# Design review: a nanobody against a T9SS sorting-domain protein

The target was a bacterial T9SS type A sorting domain-containing protein, and the sequence used may represent a single domain of it.

Target sequence: NDKESRLSVYPSFVDHEVNIKGIPQTDSPTKIYIFNSSGEVLYIKEVYDNKQITVDCSGFNAGVYFVKVVSGNISMSERFIKK

The site combined strand and loop residues. At its centre, a polar loop carrying an acidic side chain connected strands with aromatic and aliphatic side chains. The binder was a nanobody (VHH) of 126 residues, numbered here sequentially rather than by an antibody scheme.

Starting binder sequence: EVQLVESGGGLVQPGGSLRLSCAASGFTFEGLDFIHWVRRAPGKGEELVARLFIEIGVTYYADSVKGRFTISADISKNTAYLQMNSLRVEDTAVYYCARNSYSDYEIYSGLDNAHWGQGTLVTVSS

A model of the two together, with the target as the first chain:
Amino acid sequence: NDKESRLSVYPSFVDHEVNIKGIPQTDSPTKIYIFNSSGEVLYIKEVYDNKQITVDCSGFNAGVYFVKVVSGNISMSERFIKK
Amino acid sequence: EVQLVESGGGLVQPGGSLRLSCAASGFTFEGLDFIHWVRRAPGKGEELVARLFIEIGVTYYADSVKGRFTISADISKNTAYLQMNSLRVEDTAVYYCARNSYSDYEIYSGLDNAHWGQGTLVTVSS
Repeated sequence: NDKESRLSVYPSFVDHEVNIKGIPQTDSPTKIYIFNSSGEVLYIKEVYDNKQITVDCSGFNAGVYFVKVVSGNISMSERFIKK
Repeated sequence: EVQLVESGGGLVQPGGSLRLSCAASGFTFEGLDFIHWVRRAPGKGEELVARLFIEIGVTYYADSVKGRFTISADISKNTAYLQMNSLRVEDTAVYYCARNSYSDYEIYSGLDNAHWGQGTLVTVSS
């Protein structure tokens, strides 16, 4: 059985808020980054637990966005589309 | 006091390679910094060629240079680089290095409040 968490970013088509879960539990703080296809970073948050994060995307322009989560040696990525 | 100095430009034949350097002084490149390479060809406006967000290595490349150019940084040398391969006549321009930083209050992924170098000329010609 694969015990590794998978990063879950939903919904795939975002109106107002995007939810991020599956954040790994490590001894290190976890940083969450959201950036667009032109490399602009629009959100950075440092978290100390694995609770679900909800991010207000109301101010994001329409387009494709990437979520990157870094914790210790673990790096996870997913994407969503802002309407 | 705060300075970015580009180097490595010159004359090169089509198909050749050059590596541009951007050395910082008066400050140290840090994780929340963006490094940008911008070029200006004669009679044309500015084109963002490449961008790097240092902390996690996020990169952007203009379509005109994808697959041929690579942006990087060596923090220990306080220097950023643009490796330019398979150069074309259309790549002839003055290349500028620019730096700004992420802020919680504003999205600084653009070039607002950037520190700029003086540029280095790249000429691609037979």

In the starting model, the binder's CDR2 lay against target Lys31, Tyr33, Phe35, Ser38, Val41 and Lys68. CDR1 also reached target Val41, while CDR3 met target Glu40, Val41, Leu42 and Ile44. Each mutant was made from the best design so far, called the incumbent, and compared with it. All structures, gains, losses and ties described here were computed, not measured.

## Ile107Asn

Ile107Asn against the starting design, in predicted binding: a large advantage to the starting design. Binder Ile107, in CDR3, had rested against target Leu42, and with asparagine there the binder could not be placed reliably. A polar amide was probably a poor partner for that leucine, although an effect on the shape of CDR3 was also possible.

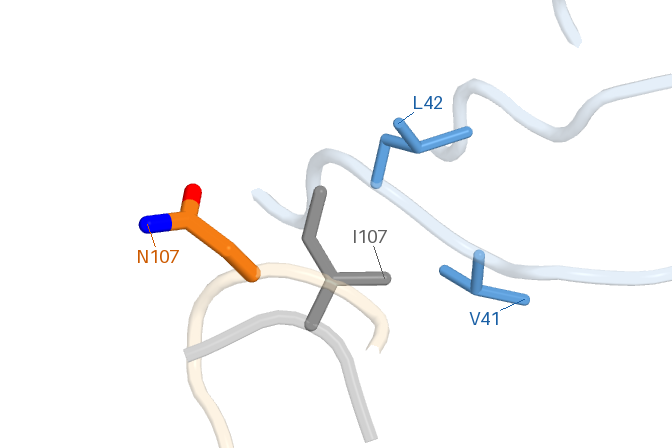
Ile107Asn is overlaid on the earlier pose near target Val41 and Leu42, with the old side chain gray, the new one orange and target residues blue. Throughout, dashed lines are the polar contacts of just the one model drawn; the description keeps to bonds found in a majority of the models.

## Tyr105Arg

When the binder took on Tyr105Arg, the result was an improvement in predicted binding. Neither side chain at this CDR3 position touched the target consistently, but contacts shifted elsewhere. Binder Phe53 reached target Ile44, and binder Tyr102 spread onto target Leu42 and Tyr43, while binder Ile107 left Leu42. The benefit may therefore have been indirect, with the aromatic rings settling better on the hydrophobic strand. This mutant became the incumbent.

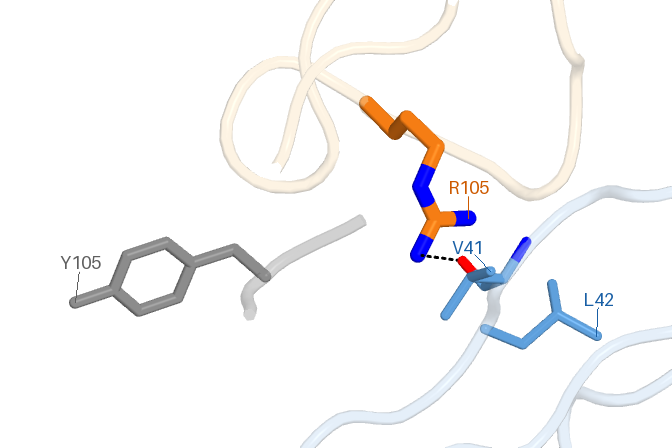
Tyr105Arg is shown with target Val41 and Leu42, the old binder overlaid on the new pose.

## Phe53Val + Glu55Tyr

The Phe53Val + Glu55Tyr mutant was expected to bind far more weakly than the incumbent. In CDR2, Phe53 had lain against target Tyr33, Val41 and Ile44, while Glu55 had formed a salt bridge with target Lys31 and a hydrogen bond to target Tyr33. The mutant had no dependable binding mode. Valine offered less hydrophobic reach and tyrosine lacked the negative charge, so either substitution, or both, could have been responsible.

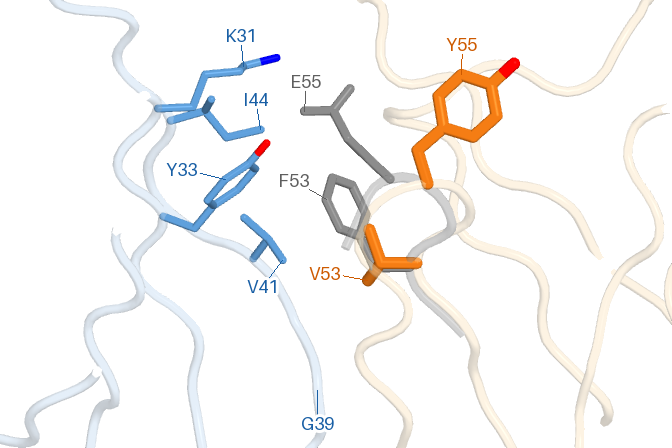
Phe53Val + Glu55Tyr is overlaid on the earlier pose beside target Lys31, Tyr33, Val41 and Ile44.

## Arg51Gly

Arg51Gly in the binder was expected to lower affinity sharply. This CDR2 arginine had donated a hydrogen bond to the backbone of target Ser38 and leaned on target Gly39. Glycine left no side chain to reach that loop and may also have loosened the binder's own backbone. The modelled complex became uncertain.

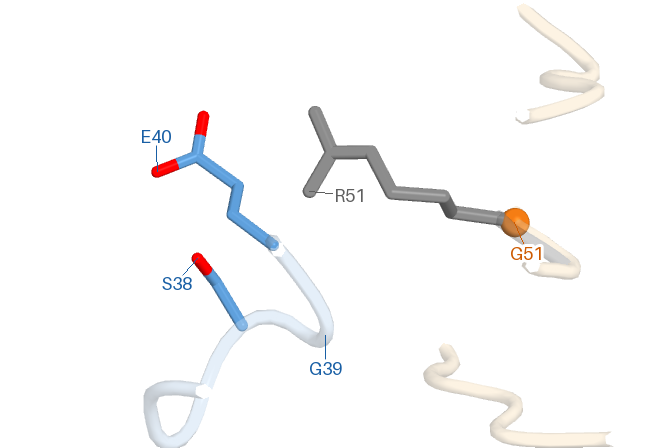
Arg51Gly is superimposed on the earlier pose with target Ser38, Gly39 and Glu40.

## Leu32Met + Arg51Ala

As modelled, Leu32Met + Arg51Ala was a large loss for binding. Leu32, in CDR1, had only grazed target Ile44, whereas binder Arg51 had held the target loop at Ser38 and Gly39. No trustworthy pose emerged. Given the glycine result, shortening Arg51 was the likelier cause, but the methionine was never tested alone.

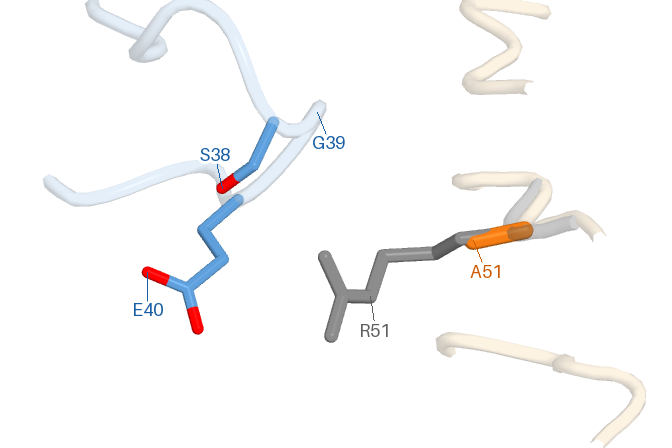
Arg51Ala is overlaid on the earlier pose beside target Ser38, Gly39 and Glu40.

## Phe53Leu + Arg105Tyr

Between Phe53Leu + Arg105Tyr and the incumbent, the predicted advantage went heavily to the incumbent. Restoring Tyr105 undid the earlier gain and left a binder that differed from the start only by Leu53. Unlike the start, it had no well-defined placement, which pointed to the leucine. Although hydrophobic, leucine probably could not cover target Tyr33, Val41 and Ile44 as the flat phenyl ring had.

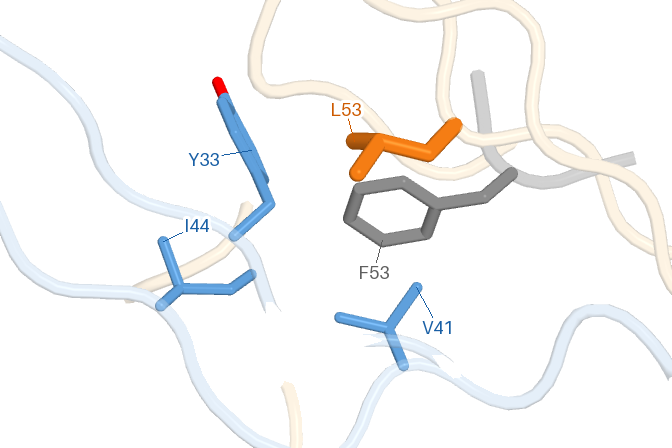
Phe53Leu is shown with target Tyr33, Val41 and Ile44.

## Val58Leu

Giving the binder Val58Leu improved its computed binding. This CDR2 residue sat against target Phe35 and Gly39 both before and after the substitution. With the partners unchanged, a plausible explanation was that the longer leucine filled the space beside the target's ring more snugly. Leu58 joined Arg105 in the incumbent.

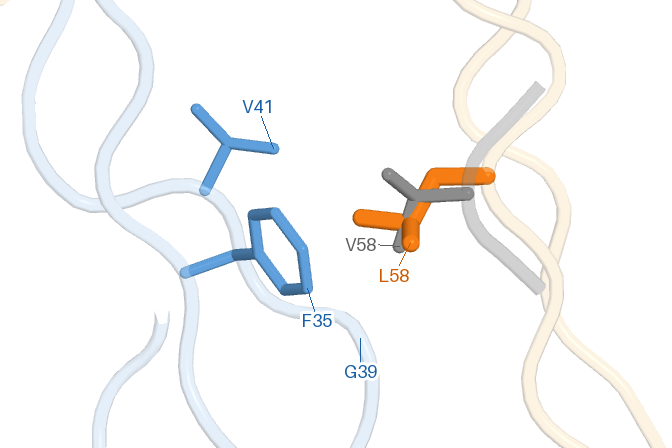
Val58Leu is shown beside target Phe35, Gly39 and Val41.

## Arg51Gln

Compared with the incumbent, the Arg51Gln mutant was expected to bind much more weakly. By this stage, binder Arg51 formed a salt bridge with target Glu40 as well as its hydrogen bond to the Ser38 backbone. Glutamine gave no reliable pose. It could in principle have donated a hydrogen bond, but it was shorter and uncharged, suggesting that polarity alone was insufficient.

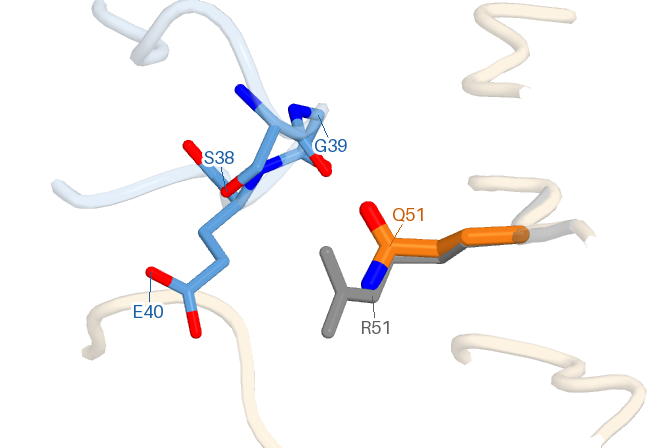
Arg51Gln is superimposed on the earlier pose near target Ser38, Gly39 and Glu40.

## Phe34Tyr + Tyr108Thr

Phe34Tyr + Tyr108Thr was essentially a non-event for predicted binding. In CDR1, Phe34 had touched target Glu40 and Val41. Tyrosine stayed against Glu40 and traded the Val41 packing for a hydrogen bond to that residue's backbone. Position 108, in CDR3, made no lasting contact as either residue. Elsewhere, binder Phe53 lost target Ile44 and binder Tyr102 lost target Tyr43, so gains and losses may have cancelled. The incumbent stayed.

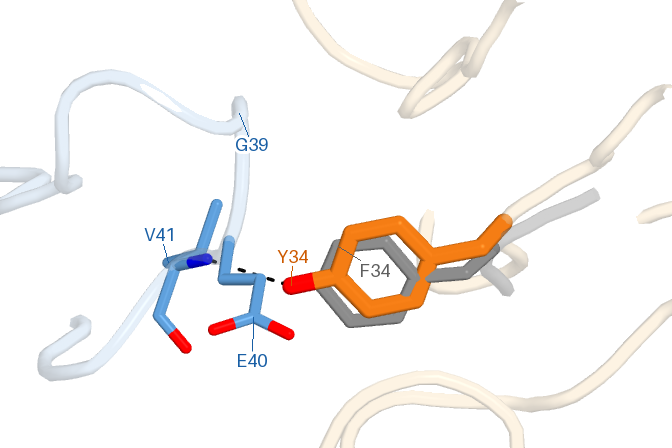
Phe34Tyr is shown with target Gly39, Glu40 and Val41.

## Asn100Ser

By the computed estimate, Asn100Ser was a loss for binding. Neither residue at this CDR3 position engaged the target steadily, and the only contact change was new packing of binder Ser109 against target Glu40. The contacts did not explain the loss, though asparagine may have helped support the loop from within.

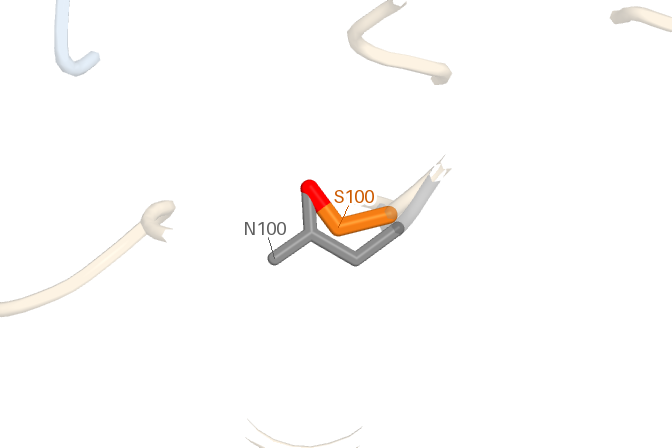
Asn100Ser is shown with no target residue close enough to draw.

## Asp104Gly

Asp104Gly against the incumbent, in predicted binding: advantage to the incumbent. This CDR3 position had no persistent target contact before or after, so the interface offered no direct explanation. Glycine may have made the loop more flexible, at some cost in this particular sequence background.

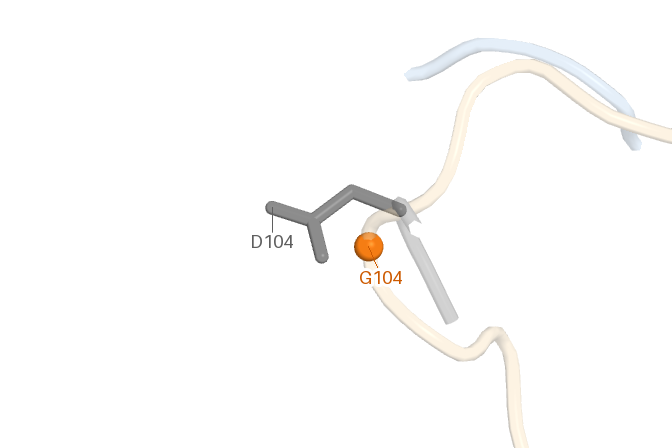
Asp104Gly is shown without target residues, as none lay near enough.

## Phe34Tyr + Asp104Gly

When the binder took on Phe34Tyr + Asp104Gly, predicted binding improved. Binder Tyr34 again lay against target Glu40 and hydrogen-bonded to the Val41 backbone, while Gly104 just brushed target Val41 and Leu42. CDR3 contacts also changed. Binder Glu106 now met target Leu42 and hydrogen-bonded to target Asn61, despite coming close to the like charge of target Glu40. The backbone of binder Gly110 lost its hydrogen bond to Glu40.

Asp104Gly alone had been a loss, so Tyr34 evidently helped in the presence of Gly104. Whether it would have helped alone remained unknown, since its other pairing had produced a tie. One reading was that the tyrosine's hydrogen bond steadied an arrangement that a more flexible CDR3 could exploit. Both substitutions were carried forward.

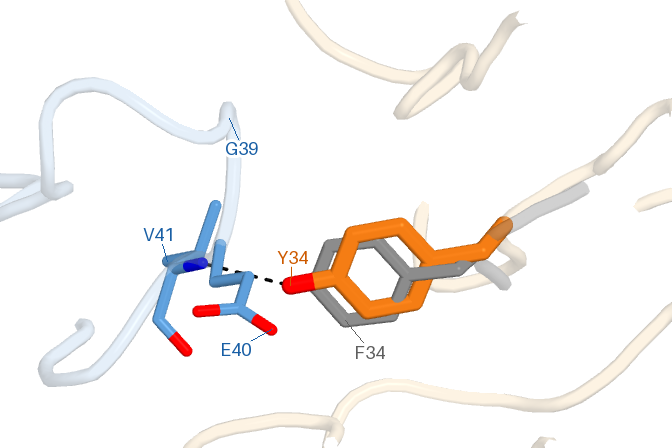
Phe34Tyr is shown beside target Gly39, Glu40 and Val41.

## Asp33Tyr

The binder's Asp33Tyr mutant was expected to bind far more weakly than the incumbent. This CDR1 position made no steady target contact in either form, yet the surrounding interface changed. Target Glu40 lost its salt bridge with binder Arg51 and its packing with binder Tyr34, and binder Tyr102 lost a hydrogen bond to the backbone of target Ile44.

In exchange, binder Leu32 met target Ile44, binder Ile107 met target Val41, and binder Ser109 hydrogen-bonded to target Glu40. These apparently did not compensate. The bulky ring may have displaced neighbouring residues from more useful positions.

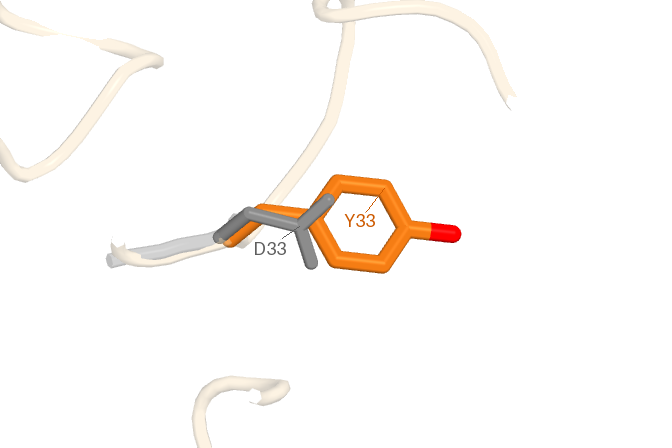
Binder Asp33Tyr is shown with no target residue within drawing range.

## Arg51Glu

Arg51Glu in the binder was expected to lower affinity greatly. Arginine had bonded to the backbone of target Ser38 and lain along target Glu40 in a salt bridge. With glutamate, no convincing complex was found. The carboxylate could not donate that hydrogen bond and would probably have repelled Glu40.

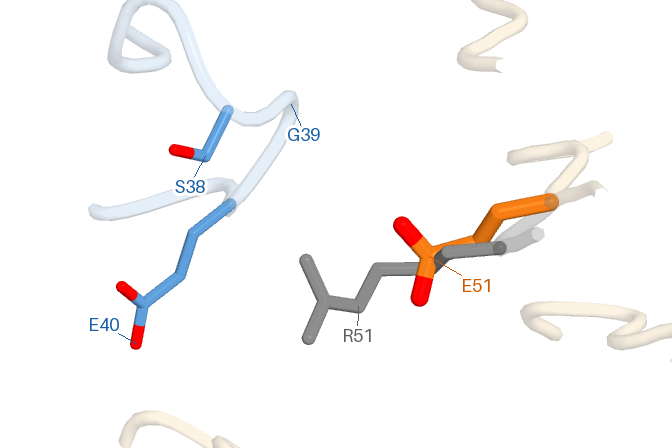
Arg51Glu is shown with target Ser38, Gly39 and Glu40.

## Phe53Trp + Glu106Lys

On the predictions, Phe53Trp + Glu106Lys was a large loss for binding. Binder Phe53 had fitted against target Tyr33, Val41 and Ile44. Binder Glu106 had touched target Leu42 and hydrogen-bonded to target Asn61 and Tyr65. Lysine might have seemed a better neighbour for target Glu40, but the mutant could not be positioned with confidence. Tryptophan may have been too large, or lysine may have disrupted the hydrogen bonds, and the two effects could not be separated.

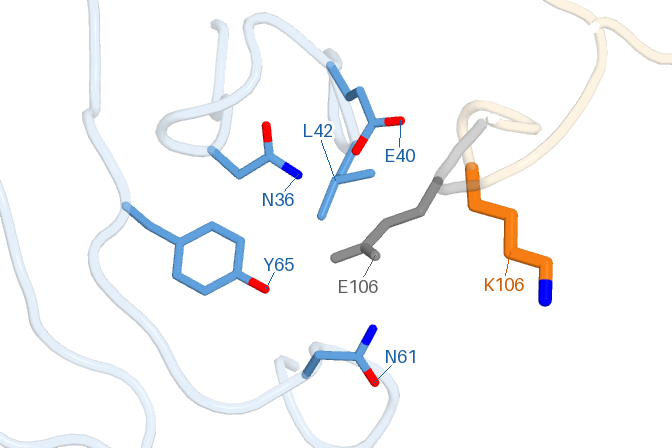
Glu106Lys is overlaid on the earlier pose among target Asn36, Glu40, Leu42, Asn61 and Tyr65.

## Arg51Lys

Arg51Lys against the incumbent, in predicted binding: a large advantage to the incumbent. Lysine kept the hydrogen bond to the target's Ser38 backbone, but lay against target Gly39 and made no salt bridge with Glu40. Binder Tyr34 also lost its packing against target Glu40, and binder Glu106 lost its packing against target Leu42 and its hydrogen bond to Asn61. Positive charge was thus not enough. Arginine's longer reach and broad guanidinium group probably let it engage the backbone and the carboxylate together.

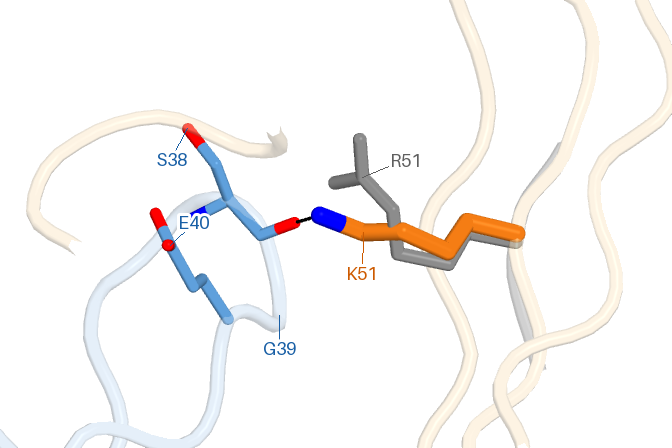
Arg51Lys is shown beside target Ser38, Gly39 and Glu40.

## The final design: Phe34Tyr + Val58Leu + Asp104Gly + Tyr105Arg

The best design carried these four substitutions. It was predicted to bind far better than the starting nanobody, and its interface was modelled with confidence.

Final binder sequence: EVQLVESGGGLVQPGGSLRLSCAASGFTFEGLDYIHWVRRAPGKGEELVARLFIEIGLTYYADSVKGRFTISADISKNTAYLQMNSLRVEDTAVYYCARNSYSGREIYSGLDNAHWGQGTLVTVSS

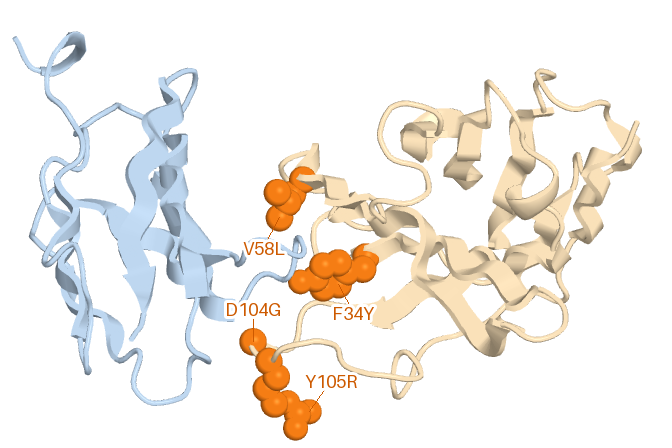
The final complex is shown with the target pale blue, the binder pale orange and the side chains that differ from the start as orange spheres.

## What the target wanted from a binder

The predictions most clearly favored arginine at binder position 51, spanning the target's Ser38 backbone and Glu40 side chain. They also favored closely fitted hydrophobic residues in CDR2: phenylalanine at 53 against target Tyr33, Val41 and Ile44, and leucine over valine at 58 beside target Phe35. Binder Tyr34, bonded to the backbone of target Val41, was favored together with Gly104. In CDR3, arginine was preferred to tyrosine at 105 without any steady contact, and isoleucine was strongly preferred to asparagine at 107, which finished against target Glu40.

Other modelled contacts were less well tested. Binder Glu55 paired with target Lys31 and Tyr33, and binder Glu106 with target Asn61 and Tyr65, but neither was changed alone. The same was true of binder Tyr108, which ended up bonded to target Asn61. Binder Tyr102 covered target Val41, Tyr43 and Ile44 and was never varied.

The predictions argued against replacing binder Arg51, even with lysine, and every mutant that shrank or enlarged Phe53 fared far worse, although each carried a second substitution. They also disfavored Asp33Tyr, Asn100Ser and Asp104Gly as single substitutions, so a binder position without steady target contact was not necessarily free to change.